# A nanobody loop along a strand of a DUF2188 protein

A single lysine on a helix stood apart from the rest of this binding site, which otherwise consisted of one strand and its flanking loops. The target was a DUF2188 domain-containing protein from Bacteroidota, and the binder was a nanobody. All structures and binding outcomes described here came from computation, with no experimental measurement behind them.

Target sequence: MRRFHLTPVFQFWLLKEDGDKTSYKVFKTNKKIAIKKCAEELNLLGSGVSLIIHKRDGKFQEERTYPRKADPKSSPG

Starting nanobody: QVQLVESGGGSVQPGESLRLSCQASGRTFSSMSMAWYRQAPGKQRELVARIDTRGRTTYGDSAWGRFTISRDNTRNTVYLQMTSLNVEDTAVYYCNGDKWDPDDPETADVYWGRGTQVTVSS

A model of the two together, with the target as the first chain:
Amino acid sequence: MRRFHLTPVFQFWLLKEDGDKTSYKVFKTNKKIAIKKCAEELNLLGSGVSLIIHKRDGKFQEERTYPRKADPKSSPG
Amino acid sequence: QVQLVESGGGSVQPGESLRLSCQASGRTFSSMSMAWYRQAPGKQRELVARIDTRGRTTYGDSAWGRFTISRDNTRNTVYLQMTSLNVEDTAVYYCNGDKWDPDDPETADVYWGRGTQVTVSS
Repeated sequence: MRRFHLTPVFQFWLLKEDGDKTSYKVFKTNKKIAIKKCAEELNLLGSGVSLIIHKRDGKFQEERTYPRKADPKSSPG
Repeated sequence: QVQLVESGGGSVQPGESLRLSCQASGRTFSSMSMAWYRQAPGKQRELVARIDTRGRTTYGDSAWGRFTISRDNTRNTVYLQMTSLNVEDTAVYYCNGDKWDPDDPETADVYWGRGTQVTVSS
């Protein structure tokens, strides 16, 4: 399963796929909006993917799986 | 999707010059801010030079007065002309590009090349 991380960078949020050393997205928004933008991006990828959402200090907060069709717990895997 | 490919790295002696090139794939180069970063062993990656879409440049402290960034939008290429090289310039040099989404200005796509080694040694 492809795995992405949403991590803080200064006052913004960075979306990056594990193992991708060449590209990522930056959202110049608050966390709530950044998570919404992640959902929009990741729902389009077809097969299931995992998003690891981090706290402001960089530590793990929760994991979500996309596409989100049902209301699963945030850590299905 | 943009790929950035650096070239022009190599081994040189102190006082010599090198020109690095970075070619971008895709149709969006002219709308990207481009930059060169470098990372020496055991050090953090640091900005060397930046050139925006209008050609305005900014230089990091390590590059001041010795390096020149330029871009050629017809060749989808950004350059770093390095002069008066010394051993402290030894590093992997990375091409970087930022692309704004015109429909979502709060989102930027960020791209990195895999780097080209520059080694300055006597």

Residues are numbered sequentially along each chain, without an antibody numbering scheme. In the starting model, the binder's CDR3 ran antiparallel to the target strand. Binder residues Glu106, Ala108, Val110 and the framework's Trp112 made backbone hydrogen bonds with target Lys28, Val26, Tyr24 and Thr22, respectively. Binder Asp104 reached the helical lysine, target Lys37. Each mutant was built on, and compared with, the best design up to that point, called the baseline.

## The paired strand and its anchors

The first mutant combined D104L and V110T. Asp104 had formed a salt bridge with target Lys37, while Val110 had rested against target Tyr24. The pair was predicted to weaken binding. No reliable complex emerged, so the new contacts could not be read. Leucine cannot form a salt bridge and threonine offers an aromatic ring less nonpolar surface, so either could have been responsible.

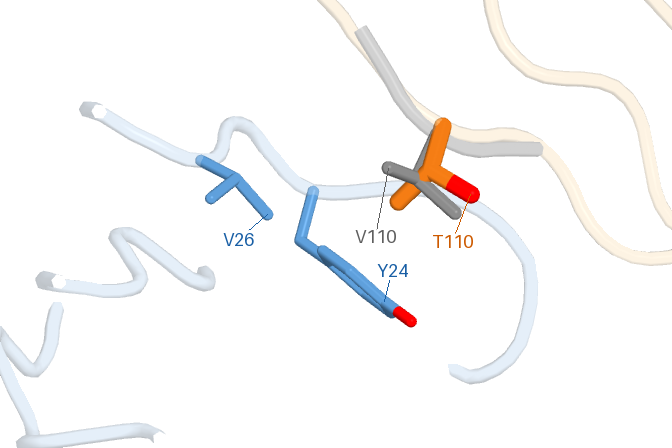
V110T near target Tyr24 and Val26, overlaid on the earlier pose, with the old side chain gray, the new one orange and target residues blue. These views use one predicted model apiece and draw its polar contacts as dashes; a bond that most other predictions lack is treated as absent in the text.

Next came K99L and E106Y. The binder's Lys99 had no stable contact with the target, and Glu106 lay against target Thr29. These CDR3 substitutions had a roughly neutral influence on predicted binding, and the baseline stayed. Tyr106 kept the backbone bond and touched both Lys28 and Thr29, while binder Trp100 also reached Lys28. Extra contact alone was apparently not enough.

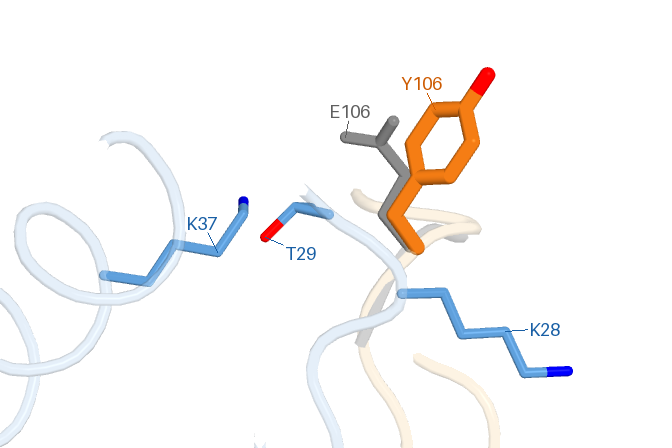
E106Y with target Lys28, Thr29 and Lys37.

A108G and V110A shortened the two binder residues paired with target Val26 and Tyr24. This mutant was expected to be far less able to bind, and its placement was uncertain. Both residues can still make backbone hydrogen bonds, but glycine is flexible and alanine covers little of a ring, so the strand probably lost both order and packing.

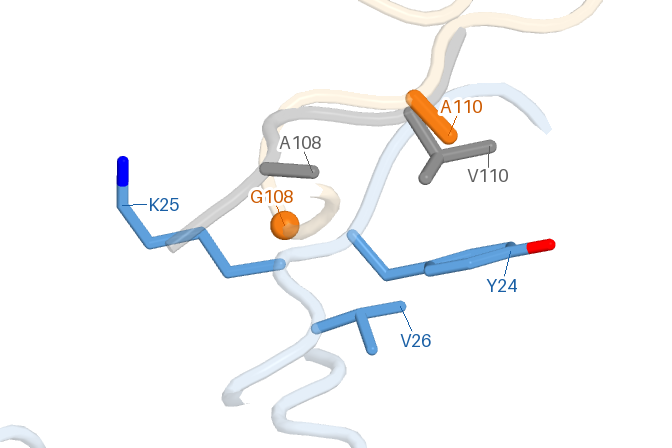
V110A and A108G overlaid on the earlier pose, with target Tyr24, Lys25 and Val26.

T107R and Y111H changed the other face of the binder strand, where Thr107 had met target Phe27 and Tyr111 had met Ser23. Together they weakened predicted binding and left no trustworthy pose. A long, positive arginine may be unwelcome near target Lys25 and Lys37, although the histidine could also have contributed.

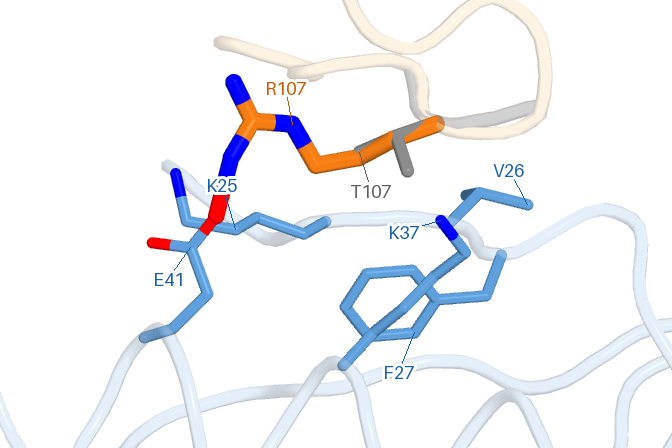
T107R with target Lys25, Val26, Phe27, Lys37 and Glu41.

## Opposite target Val26 to Thr29

E106Q and A108V altered the glutamate beside target Thr29 and the alanine whose only contact was its backbone pairing with Val26. In the model these substitutions strongly favored binding, and the mutant became the baseline. Gln106 preserved the glutamate's contacts, and Val108 added packing against target Lys28. Valine suits a strand and can cover the hydrocarbon stem of a lysine, which plausibly helped, though the glutamine's share was not separated.

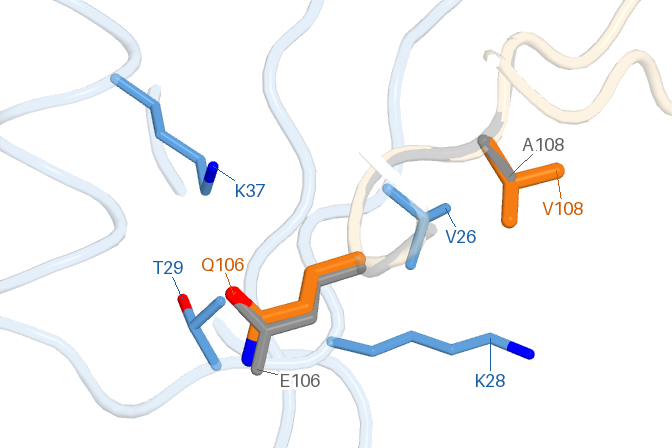
E106Q and A108V with target Val26, Lys28, Thr29 and Lys37.

S33T changed a CDR1 serine with no lasting target contact, and Q106L replaced the new glutamine beside target Thr29. The mutant was predicted to be about as able to bind as the baseline, and it was not kept. Thr33 stayed out of the interface, while Leu106 held the backbone bond and touched Lys28 as well as Thr29. Position 106 seemed to tolerate quite different uncharged side chains.

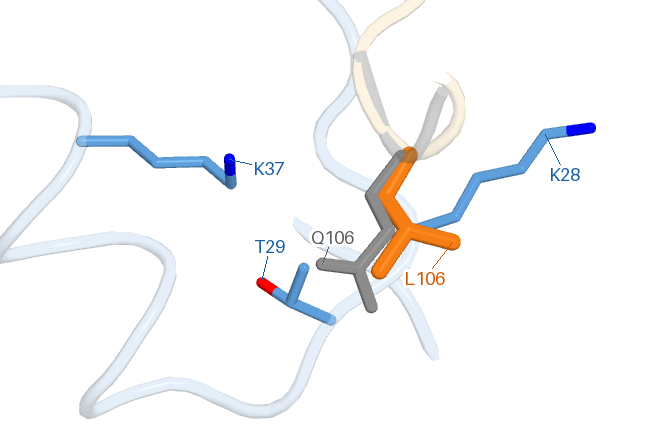
Q106L with target Lys28, Thr29 and Lys37.

V108L and V110K replaced the valines lying against target Lys28 and Tyr24. They greatly weakened computed binding, and the nanobody could not be placed with confidence. Both remove the beta-branching that favors an extended backbone, and the lysine also brings positive charge to a site already rich in it. Either effect might have disturbed the pairing.

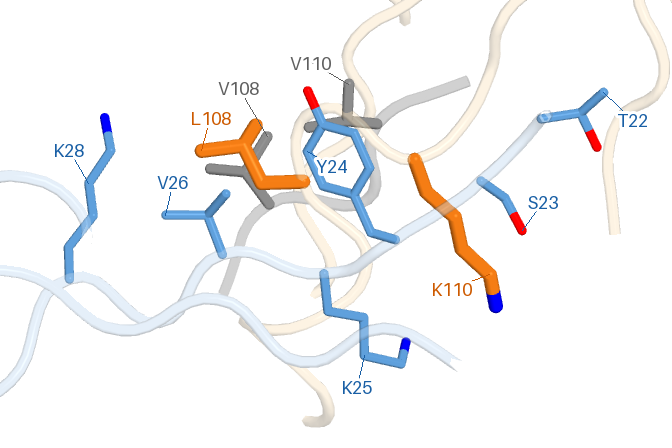
V108L and V110K overlaid on the earlier pose, with target Thr22 to Val26 and Lys28.

Q106D and V108A changed the glutamine on target Thr29 and the valine on Lys28. The combination strongly disfavored predicted binding. Both backbone pairings survived and Asp106 still touched Thr29, but Ala108 no longer reached Lys28. That lost packing was a likely cost, perhaps compounded by aspartate's poor fit to strands.

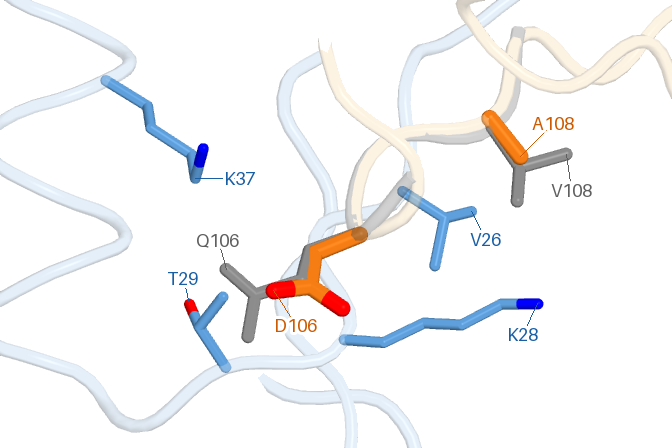
Q106D and V108A with target Val26, Lys28, Thr29 and Lys37.

Q106D was then paired with T107Y, altering the residues against target Thr29 and Phe27. This mutant was expected to be much less able to bind, and it gave no dependable pose. Tyrosine may have been too bulky for the threonine's place, but aspartate at 106 had now appeared in two large setbacks and was equally suspect.

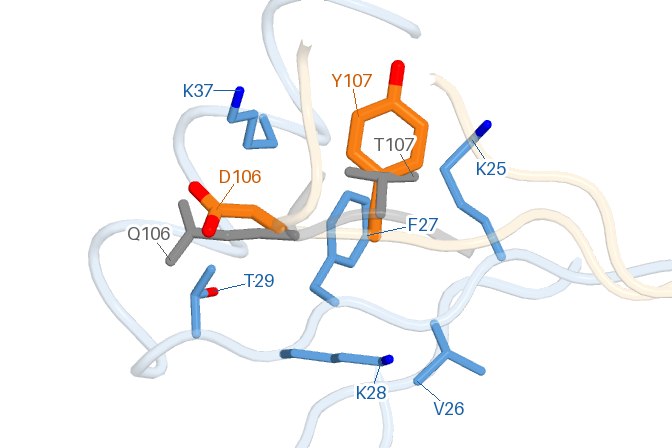
Q106D and T107Y with target Lys25 to Thr29 and Lys37.

## Around target Lys25, Lys28 and Lys37

D98V and D109H removed two acidic residues from the binder. Asp98 had no persistent target contact, whereas Asp109 had formed a salt bridge with target Lys25. The pair was predicted to strengthen binding and was carried forward as the baseline. His109 lay against Lys25, binder Thr107 now touched that lysine too, and binder Trp100 reached Lys28. Val98 made no steady contact. Packing may have made up for the salt bridge, or the valine may have helped shape the loop.

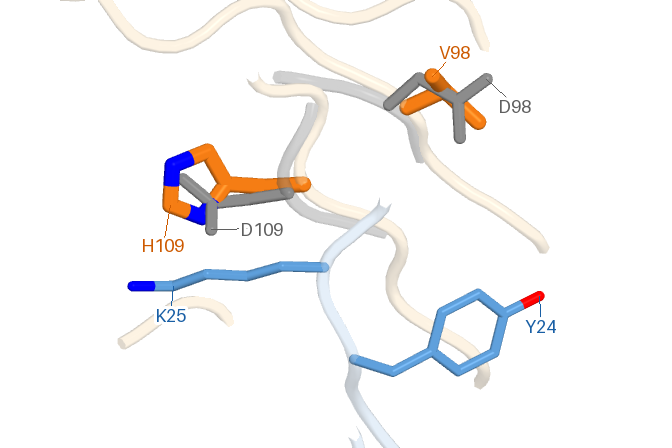
D109H and D98V with target Tyr24 and Lys25.

Q106L and V108A followed. In this baseline, Gln106 touched target Thr29 and Lys37, and Val108 still met Lys28. The substitutions disfavored binding in the model. The backbone bonds held, but Leu106 lacked the Lys37 contact and Ala108 lacked the Lys28 packing. Since Q106L had been tolerated in an earlier background, losing the valine was the likelier cause.

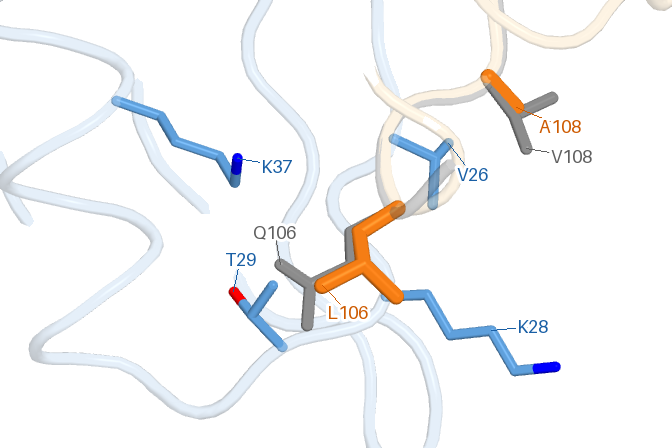
Q106L and V108A with target Val26, Lys28, Thr29 and Lys37.

D104I and V110S replaced the salt-bridge partner of target Lys37 and the valine against Tyr24. The mutant was predicted to be far less able to bind, with no well-defined complex. Isoleucine cannot balance a lysine's charge, and serine is a small, polar stand-in for valine, so two supports may have gone at once.

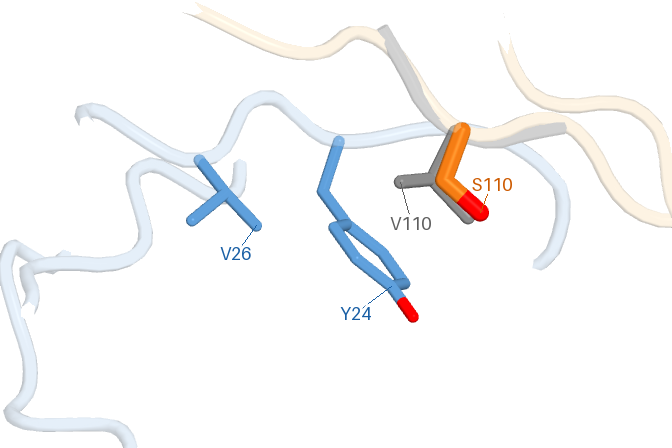
V110S overlaid on the earlier pose, with target Tyr24 and Val26.

T107P and H109G changed the threonine that touched target Lys25 and Phe27 and the histidine on Lys25. They sharply weakened predicted binding, and the binder's position became uncertain. Proline lacks a backbone NH and distorts strands, while glycine has no side chain to pack, so the extended conformation probably suffered.

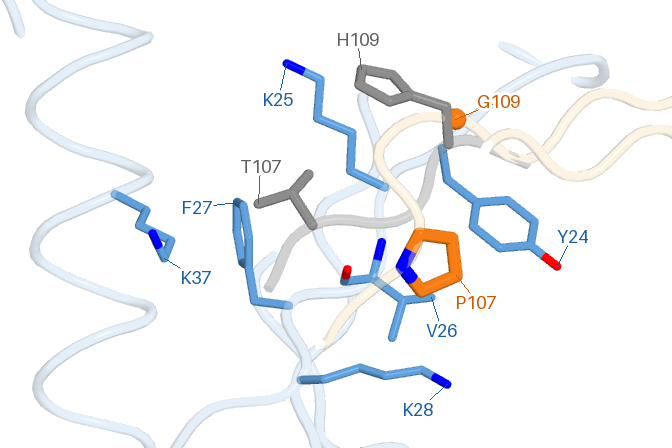
T107P and H109G overlaid on the earlier pose, with target Tyr24 to Lys28 and Lys37.

D104H and V110A again altered the binder's contacts with target Lys37 and Tyr24. They strongly disfavored computed binding and yielded no credible pose. Histidine supplies no negative charge and alanine little surface, consistent with the other mutants at these two positions, though their contributions remained entangled.

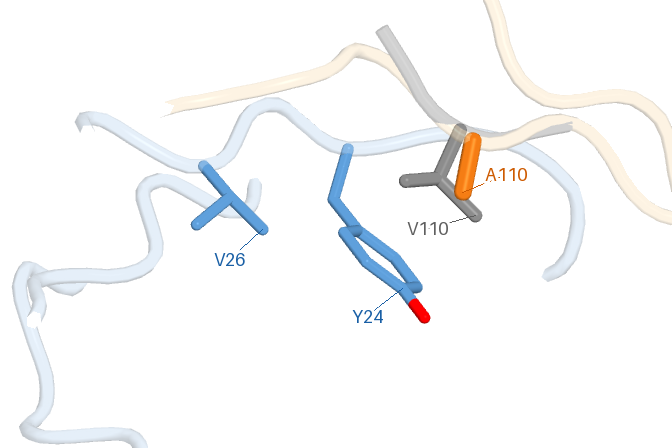
V110A overlaid on the earlier pose, with target Tyr24 and Val26.

## The first half of CDR3 and its reach to the helix

K99L and W100I replaced a binder lysine with no stable target contact and the tryptophan that leaned on target Lys28. The mutant was expected to be better able to bind, and it became the baseline. Neither new residue made steady contact with the target, and binder Thr107 lost its touch on Lys25, so the contacts did not explain the gain. An effect on the loop's own conformation was possible.

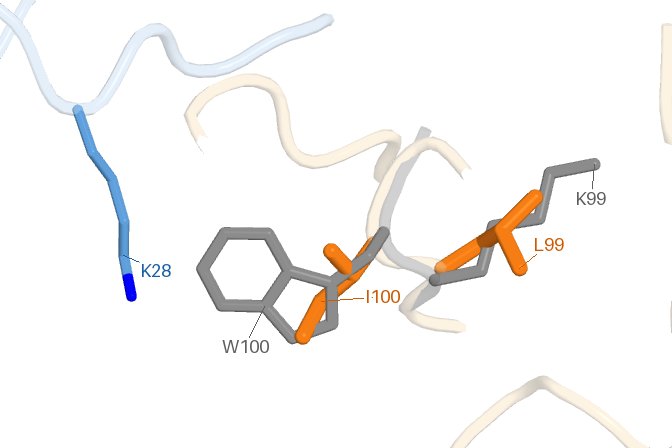
W100I and K99L with target Lys28.

D104Y and V108Q changed the aspartate bridging to target Lys37 and the valine against Lys28. They were predicted to weaken binding. Tyr104 only grazed Lys37, while Gln108 kept both the Val26 pairing and the Lys28 contact. Binder Gln106 added a hydrogen bond to the Lys28 backbone, and binder Trp112 regained packing and a hydrogen bond with Tyr24. These gains apparently could not offset the loss of the salt bridge, the valine, or both.

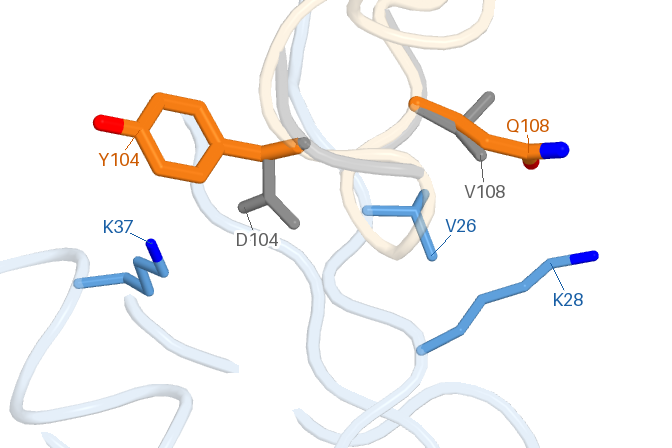
V108Q and D104Y with target Val26, Lys28 and Lys37.

D104G and T107I replaced the same aspartate and the threonine against target Phe27. The pair strongly disfavored predicted binding. Gly104 had no lasting contact, although Ile107 spread across Lys25, Phe27 and Lys37, and binder Gln106 gained packing and a hydrogen bond with Lys28. The lost salt bridge, with added flexibility from glycine, was a plausible cause, but isoleucine could not be cleared.

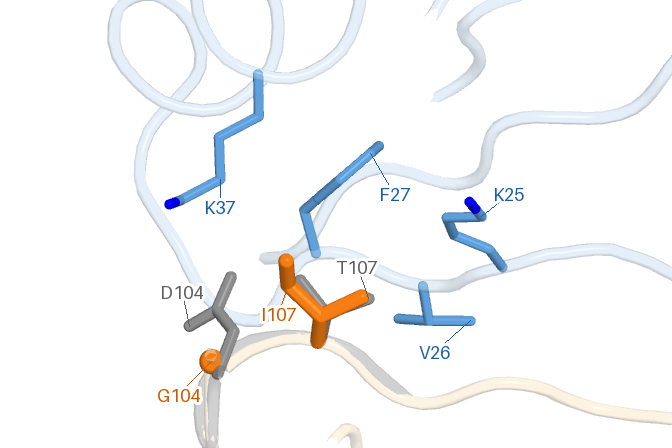
T107I and D104G with target Lys25, Val26, Phe27 and Lys37.

## The complete interface

The best design was the baseline established by K99L and W100I, which also carried D98V, E106Q, A108V and D109H. Its predicted binding was far better than that of the starting nanobody, and its interface was modelled with confidence. It retained all four backbone pairings and the salt bridge to target Lys37, and the binder's Gln1 made a hydrogen bond with target Ser23.

Final nanobody: QVQLVESGGGSVQPGESLRLSCQASGRTFSSMSMAWYRQAPGKQRELVARIDTRGRTTYGDSAWGRFTISRDNTRNTVYLQMTSLNVEDTAVYYCNGVLIDPDDPQTVHVYWGRGTQVTVSS

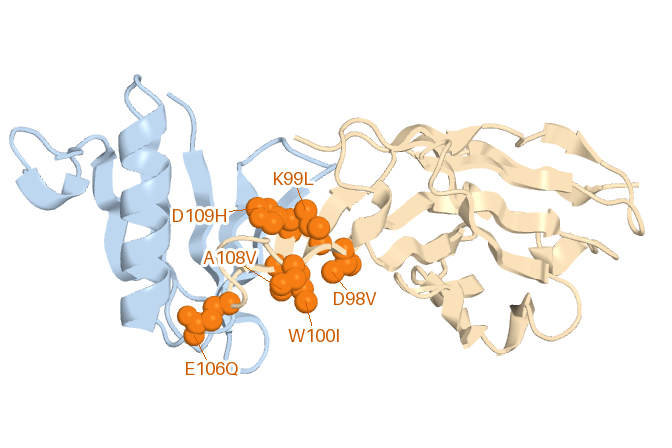
The final complex, with the target pale blue, the binder pale orange and side chains that differ from the start as orange spheres.

## What this target wants

The predictions favored an extended binder strand whose backbone at 106, 108, 110 and 112 paired with target Lys28, Val26, Tyr24 and Thr22. Its preferred side chains were compact and beta-branched: Thr107 against target Phe27, Val108 against Lys28 and Val110 against Tyr24. They also favored an acidic Asp104 facing target Lys37. Every mutant that replaced Asp104, Thr107 or Val110 fared worse, though each carried a second substitution.

Target Lys25 did not appear to need an acidic partner, since His109 served in the best design. Position 106 accommodated glutamine, leucine or tyrosine, and Tyr111 remained against target Ser23. Aliphatic residues at binder positions 98 to 100 accompanied predicted gains without steadily touching the target.

The predictions argued against glycine or proline in the paired strand, aspartate at 106, alanine at 108, small or polar residues at 110, and added positive charge at 107 or 110. They also gave no support to trading the Lys37 salt bridge for more packing elsewhere.